Q: The target is the CRISPR-associated protein Cse2 from Gammaproteobacteria: MKTYHIINENDQKALKTWHKSLQDNRGERARLRRVSNSDDVLLTSAFAGFLQQMPGYWGVAPDATGIGFSDAAMVAAVLARVKDASPEQSFATSLAKPKEKGGKVPMSELRFQQLQKSRTEQEFFTRLCRAVDLLGGKVNILSLADSILHWLREFRFAPASRPQDRLAVRWASDYYAAFKD

The starting binder is a nanobody: QVQLVETGGGLVQAGGSLRLSCAASGRTSRILIMAWFRQAPGTEREFVALISRRGYTYYADSVKGRFVISRDNDKNMAYLQMNSLKSEDTAIYYCGAIEKIDYDLLISTEGYDYWGQGTQVTVSS

Where do they meet?

A: Mainly at the target's helical residues Arg153 to Phe157, the following loop through Ser161, and a second loop from Pro62 to Ala64. Binder Ile33, Ser52, Tyr56, Tyr103 and Leu106 surround target Phe157, while Ser52, Arg54, Tyr58 and Tyr103 hydrogen-bond to target backbone. Numbering is sequential along each chain, not by an antibody scheme. All structures and outcomes here are computed, with no experimental check.

Q: The first round makes the substitutions Y58D and D104G. Which way does affinity shift?

A: Downward; predicted affinity drops. Binder Tyr58, in CDR2, lies against target Pro62 and Asp63 and hydrogen-bonds to the Pro62 backbone, while Asp104 in CDR3 only grazes target Thr65. The variant has no reliable pose. An aspartate beside target Asp63 may be repelled, though the glycine could also contribute. The starting design remains the incumbent, the best so far.

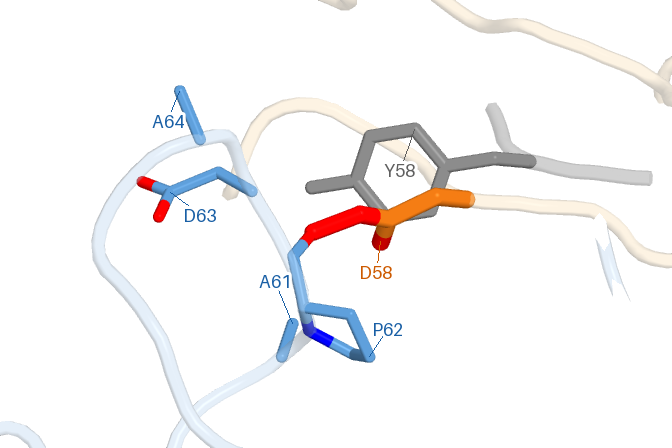
Y58D near target Pro62, Asp63 and Ala64, with the old side chain gray, the new one orange and target residues blue. These views use one predicted model apiece and draw its polar contacts as dashes; the description keeps to bonds found in a majority of the models.

Q: Would Y56R with D104N be worth keeping?

A: No, predicted binding declines. Binder Tyr56, in CDR2, rests on target Arg156 and Phe157, and the variant cannot be placed with confidence. Arginine would exchange a ring for a positive charge beside another arginine, a plausible cost that cannot be separated from the change at 104.

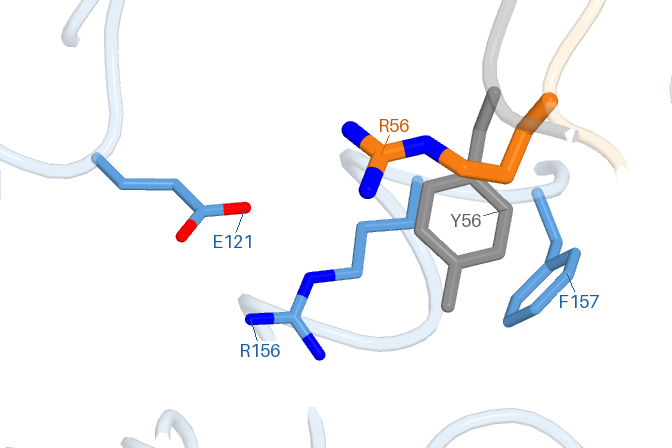
Y56R near target Glu121, Arg156 and Phe157.

Q: Would you expect Y103N with L106K to destabilise the complex?

A: Yes, it is likely destabilised a great deal. In CDR3, Tyr103 presses on target Arg153 and Phe157 and hydrogen-bonds to the backbone of Ala158 and Ala160, while Leu106 meets target Ala64 and Phe157. No dependable pose emerges, perhaps because both substitutions put polar groups around that phenylalanine.

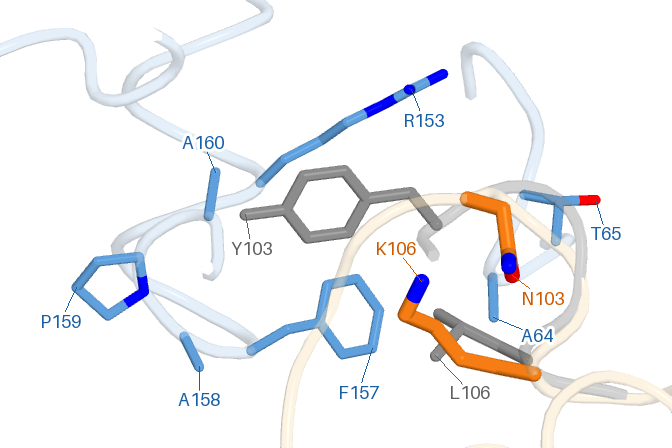
Y103N and L106K laid onto the earlier design's pose, near target Ala64, Arg153 and Phe157.

Q: In which direction does Y56M alone move affinity?

A: Sharply downward, by prediction. Methionine replaces the ring lying on target Arg156 and Phe157, and the pose becomes uncertain. Since methionine is also hydrophobic, this suggests the position needs more than a greasy side chain, probably tyrosine's flat, rigid shape.

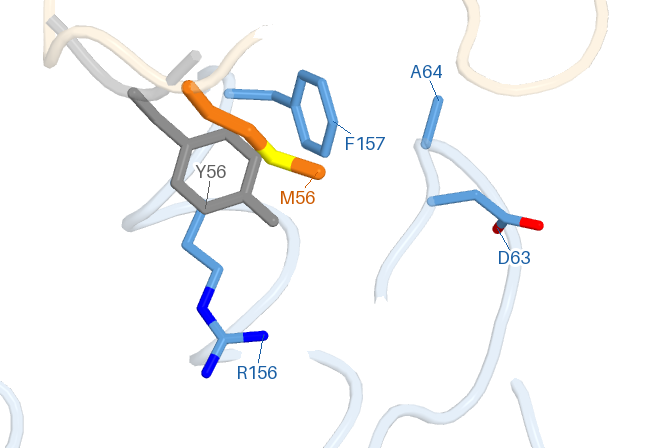
Y56M near target Arg156 and Phe157.

Q: If L32H and K100H were adopted, would they be worth keeping?

A: Yes, predicted binding improves, and this becomes the incumbent. His32 in CDR1 sits against target Ala158 as leucine does, and His100 in CDR3, like lysine, only brushes target Ser161. Elsewhere, binder Arg54 gains contact with target Arg156, and Tyr103 bonds to the target Arg153 backbone. Binder Ile101 loses its hydrogen bond to target Ser161, and Leu106 leaves Phe157. These mixed shifts offer no clear explanation, and neither histidine can be credited alone.

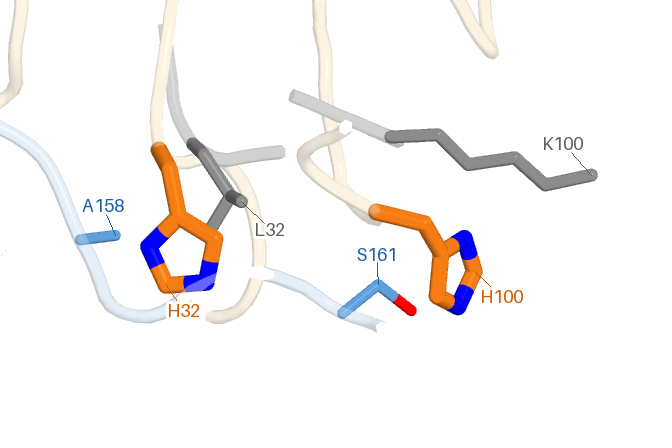
L32H and K100H near target Ala158 and Ser161.

Q: Does R54Y destabilise the complex?

A: Yes, severely in the prediction. In the incumbent, Arg54 of CDR2 hydrogen-bonds to the backbone of target Phe155 and lies along Phe155 and Arg156. With tyrosine, no convincing pose is found. Carbonyls at the end of a helix suit a flexible, positively charged donor, which a stiff ring may be unable to imitate.

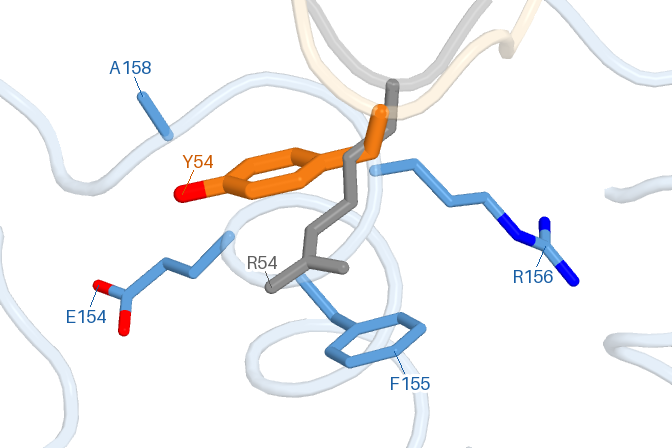
R54Y near target Phe155 and Arg156.

Q: Which way does affinity go with D102E and Y103N?

A: Far down, as modelled, and the pose is unreliable. Binder Asp102 has no consistent target contact, whereas Tyr103 touches target Arg153, Phe157 and Ala160 and bonds to the Arg153 and Ala158 backbone. Losing that ring is the likelier cause, although this round does not isolate it.

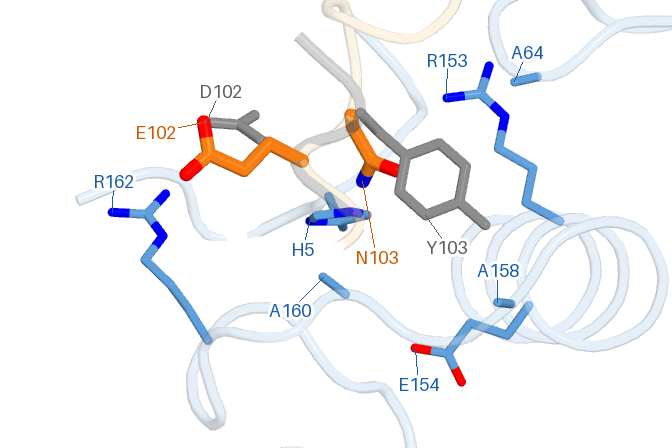
Y103N and D102E near target Arg153, Ala158 and Ala160.

Q: Is Y56W worth adopting?

A: No, binding is expected to decline. Tryptophan keeps the contacts with target Arg156 and Phe157 but lacks the hydrogen bond that the incumbent's Tyr56 makes to target Glu121. A ring appears to preserve the pose where methionine does not, yet the larger ring, without a hydroxyl, seems a poorer fit.

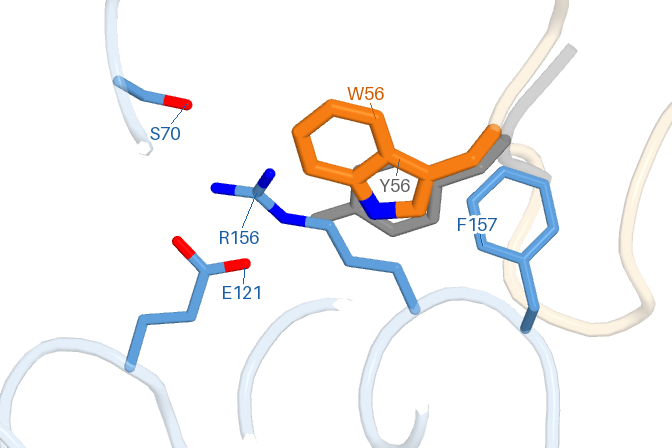
Y56W near target Glu121, Arg156 and Phe157.

Q: Would you expect Y58T to destabilise the complex?

A: No, it is likely stabilised greatly, and Y58T joins the two histidines in the incumbent. Before the substitution, Tyr58 simply rests on target Asp63. Threonine keeps that contact and adds a hydrogen bond to the backbone of target Ala64. A short, neutral side chain probably holds its hydroxyl at the right distance for this loop.

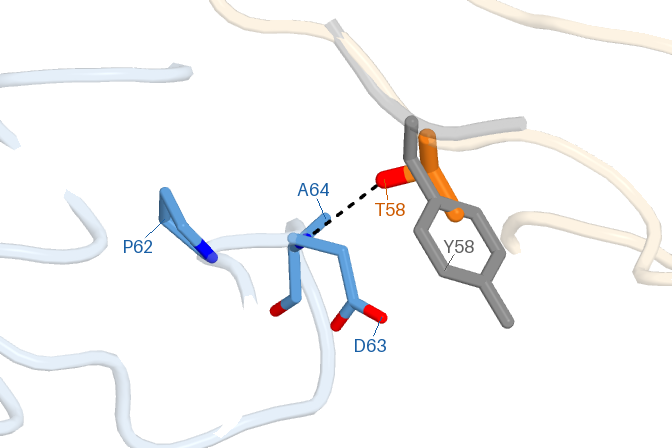
Y58T near target Pro62, Asp63 and Ala64.

Q: Predict the direction of affinity for R54K with Y103E.

A: Downward; affinity likely drops. Lys54 keeps the hydrogen bond to the target Phe155 backbone but loses arginine's packing against Phe155 and Arg156. Glu103 gives up tyrosine's contacts with target Arg153, Phe157 and Ala158, instead touching and hydrogen-bonding to target His5. Binder Ile101 gains contact with target Pro159 and a bond to Ser161, apparently too little to compensate.

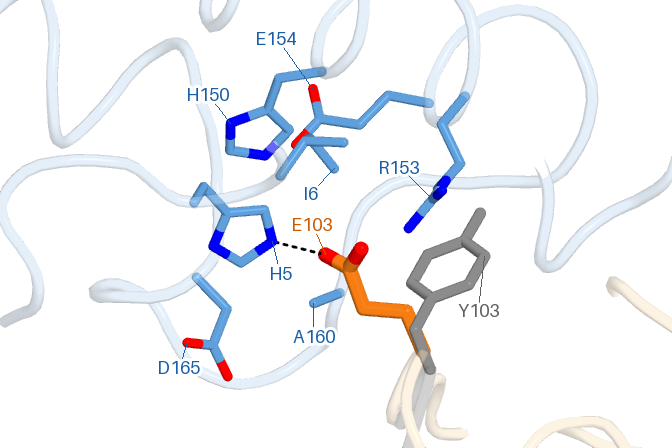
Y103E near target His5, Arg153 and Ala160.

Q: Would R54K with L106M be worth keeping?

A: No, predicted binding declines steeply. Lys54 again keeps only its backbone hydrogen bond. Met106 settles against target Ala64 and Phe157, where the incumbent's leucine just skims Ala64, and binder His100 moves against target Ser161. However, binder Tyr103 loses both its contact with Phe157 and its bond to the Arg153 backbone. Methionine may be crowding the tyrosine, though the lysine could share responsibility.

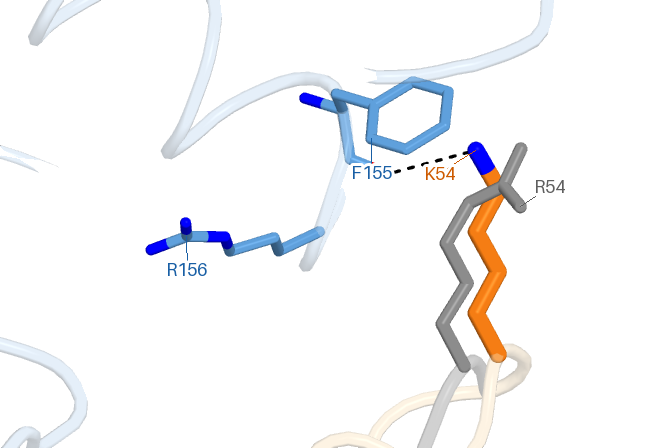
R54K near target Phe155 and Arg156.

Q: Do I101D and Y103D destabilise the complex?

A: Yes, the expected loss is large, with no trustworthy pose. Binder Ile101 covers target Ala158 and Ala160, and its backbone bonds to that of Ser161. Tyr103 lies against target Arg153 and Phe157. Two short carboxylates would probably cover these largely nonpolar surfaces poorly and be costly to strip of water.

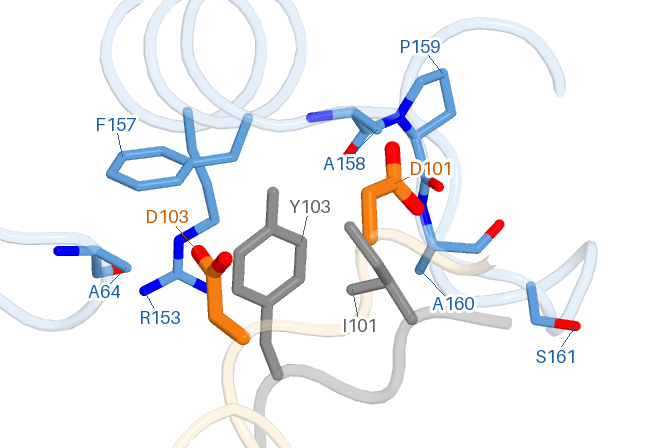
I101D and Y103D laid onto the earlier design's pose, near target Arg153, Phe157, Ala158 and Ala160.

Q: How does L106K alone shift affinity?

A: Predicted affinity falls steeply. Where leucine hardly reaches target Ala64, lysine bonds to its backbone and lies against both Ala64 and Phe157. Binder Ile101 gains a bond to target Ser161, while Arg54 loses contact with target Arg156. The contacts do not account for so large a drop. Together with the methionine variant, it suggests that longer side chains fit badly here, even when they touch more of the target.

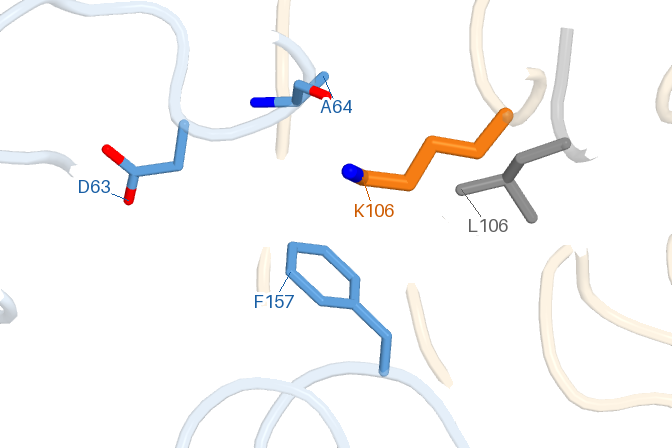
L106K near target Asp63, Ala64 and Phe157.

Q: Are T57P and I107L worth adopting together?

A: Yes, modelled binding improves, and both pass into the incumbent. Position 57 in CDR2 stays at the fringe of target Pro62 and Asp63, and position 107 in CDR3 makes no lasting target contact with either side chain. Binder Arg54 loses contact with target Arg156, and the hydrogen bonds from Tyr56 to target Glu121 and from Tyr103 to target Arg153 disappear. The contacts therefore leave the gain unexplained. Proline might stiffen CDR2, but its effect is not separated from leucine's.

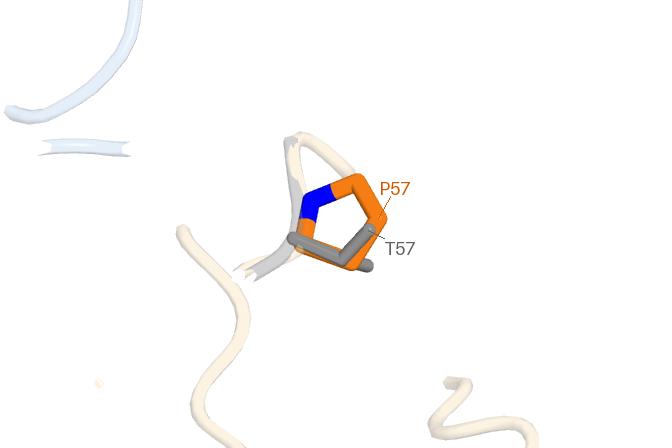
T57P, with no target residue close enough to be drawn.

Q: Would you expect T58P with Y103R to destabilise the complex?

A: Yes, heavily, according to the prediction, which yields no secure pose. Proline cannot donate the hydrogen bond that Thr58 makes to the target Ala64 backbone. Arginine replaces the ring touching target Arg153, Phe157 and Ala160, bringing like charges together. Either change could be responsible.

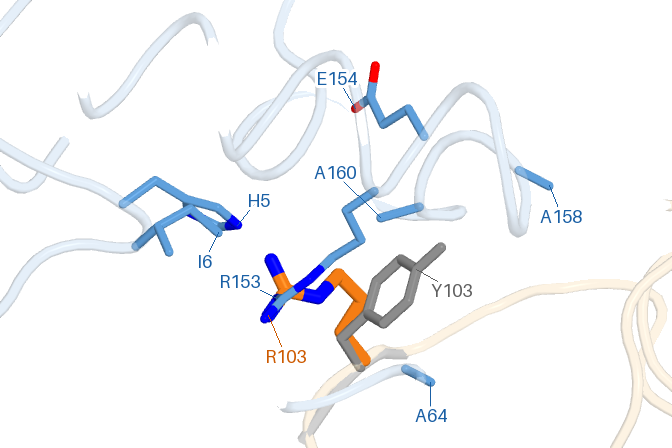
Y103R laid onto the earlier design's pose, near target Arg153, Ala158 and Ala160.

Q: Which direction does affinity take with I101V and Y103F?

A: Downward, as computed. Val101 keeps target Ala160 and the backbone bond with Ser161 but no longer reaches Ala158. Phe103 preserves tyrosine's packing but has no hydroxyl for the Ala158 backbone. Although binder Tyr56 regains its bond to target Glu121, both substitutions loosen the hold on Ala158, which may explain the decline.

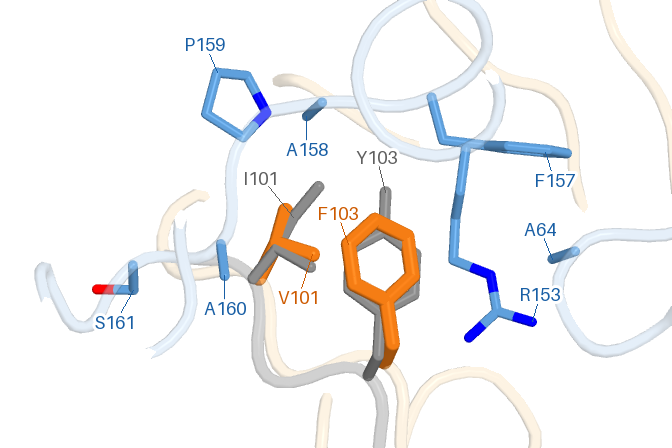
Y103F and I101V near target Arg153, Phe157, Ala158 and Ala160.

Q: Would Y56V with T58I be worth keeping?

A: No, binding likely declines. Val56 still touches target Arg156 and Phe157. Ile58 contacts target Asp63, Ala64 and Phe157 but forfeits threonine's bond to the Ala64 backbone. Binder Arg54 regains target Arg156, while Leu50 loses Phe157. The added hydrophobic contact seemingly cannot make up for losing a ring and a hydrogen bond together.

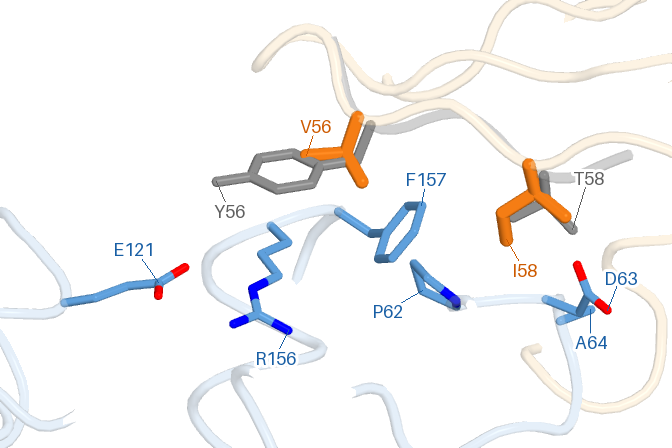
T58I and Y56V near target Asp63, Ala64, Arg156 and Phe157.

Q: Do R54N and I101L destabilise the complex?

A: Yes, it is likely less stable. Asn54 bonds to the target Phe155 backbone without arginine's packing on that residue. Leu101 keeps target Ala158 and the backbone bond with Ser161 but loses Ala160, as does binder Tyr103. With those hydrogen bonds intact, thinner packing is the probable cause, at either position or both.

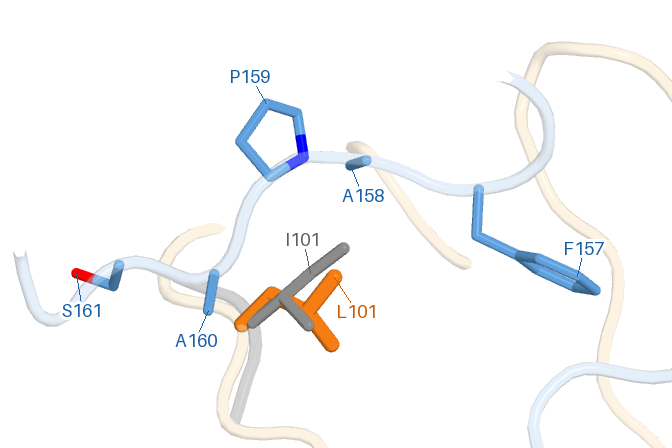
I101L near target Ala158, Ala160 and Ser161.

Q: Which design is best overall?

A: The incumbent carrying L32H, T57P, Y58T, K100H and I107L, which has a confidently modelled interface and is predicted to bind far better than the start. Its sequence is: QVQLVETGGGLVQAGGSLRLSCAASGRTSRIHIMAWFRQAPGTEREFVALISRRGYPTYADSVKGRFVISRDNDKNMAYLQMNSLKSEDTAIYYCGAIEHIDYDLLLSTEGYDYWGQGTQVTVSS

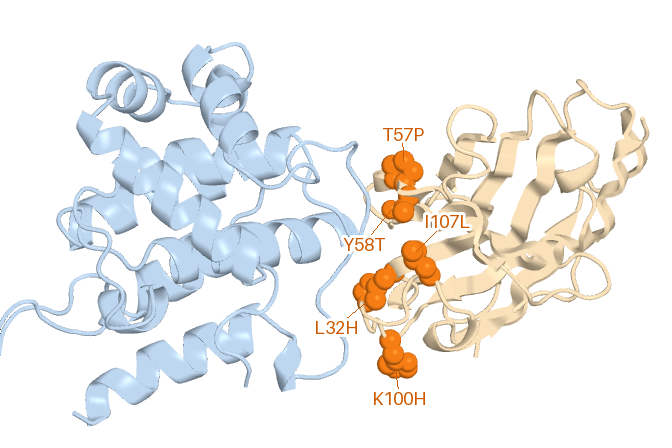
The whole final complex, with the target pale blue, the binder pale orange and side chains that differ from the start as orange spheres.

Q: What does this target want from a binder?

A: The predictions favor enclosing target Phe157 with binder Ile33, Leu50, Ser52, Tyr56 and Tyr103, and hydrogen-bonding to the exposed target backbone nearby. Position 58 does best with a small hydroxyl side chain, threonine, bonding to target Ala64, the only improvement traced to a single substitution. Position 56 prefers tyrosine to methionine or tryptophan. Position 54 favors arginine, which both bonds to and lies against target Phe155, while Ser52 bonds to the Arg156 backbone.

In CDR3, the predictions favor isoleucine at 101, spanning target Ala158 and Ala160, and tyrosine at 103, supplying both a ring and a hydroxyl, although every substitution at these two positions comes paired with another. His32 with His100, and Pro57 with Leu107, are supported only as pairs. The predictions argue against charged or small polar replacements for Tyr103, tyrosine at 54, and longer side chains at 106, especially lysine, even when they add contacts.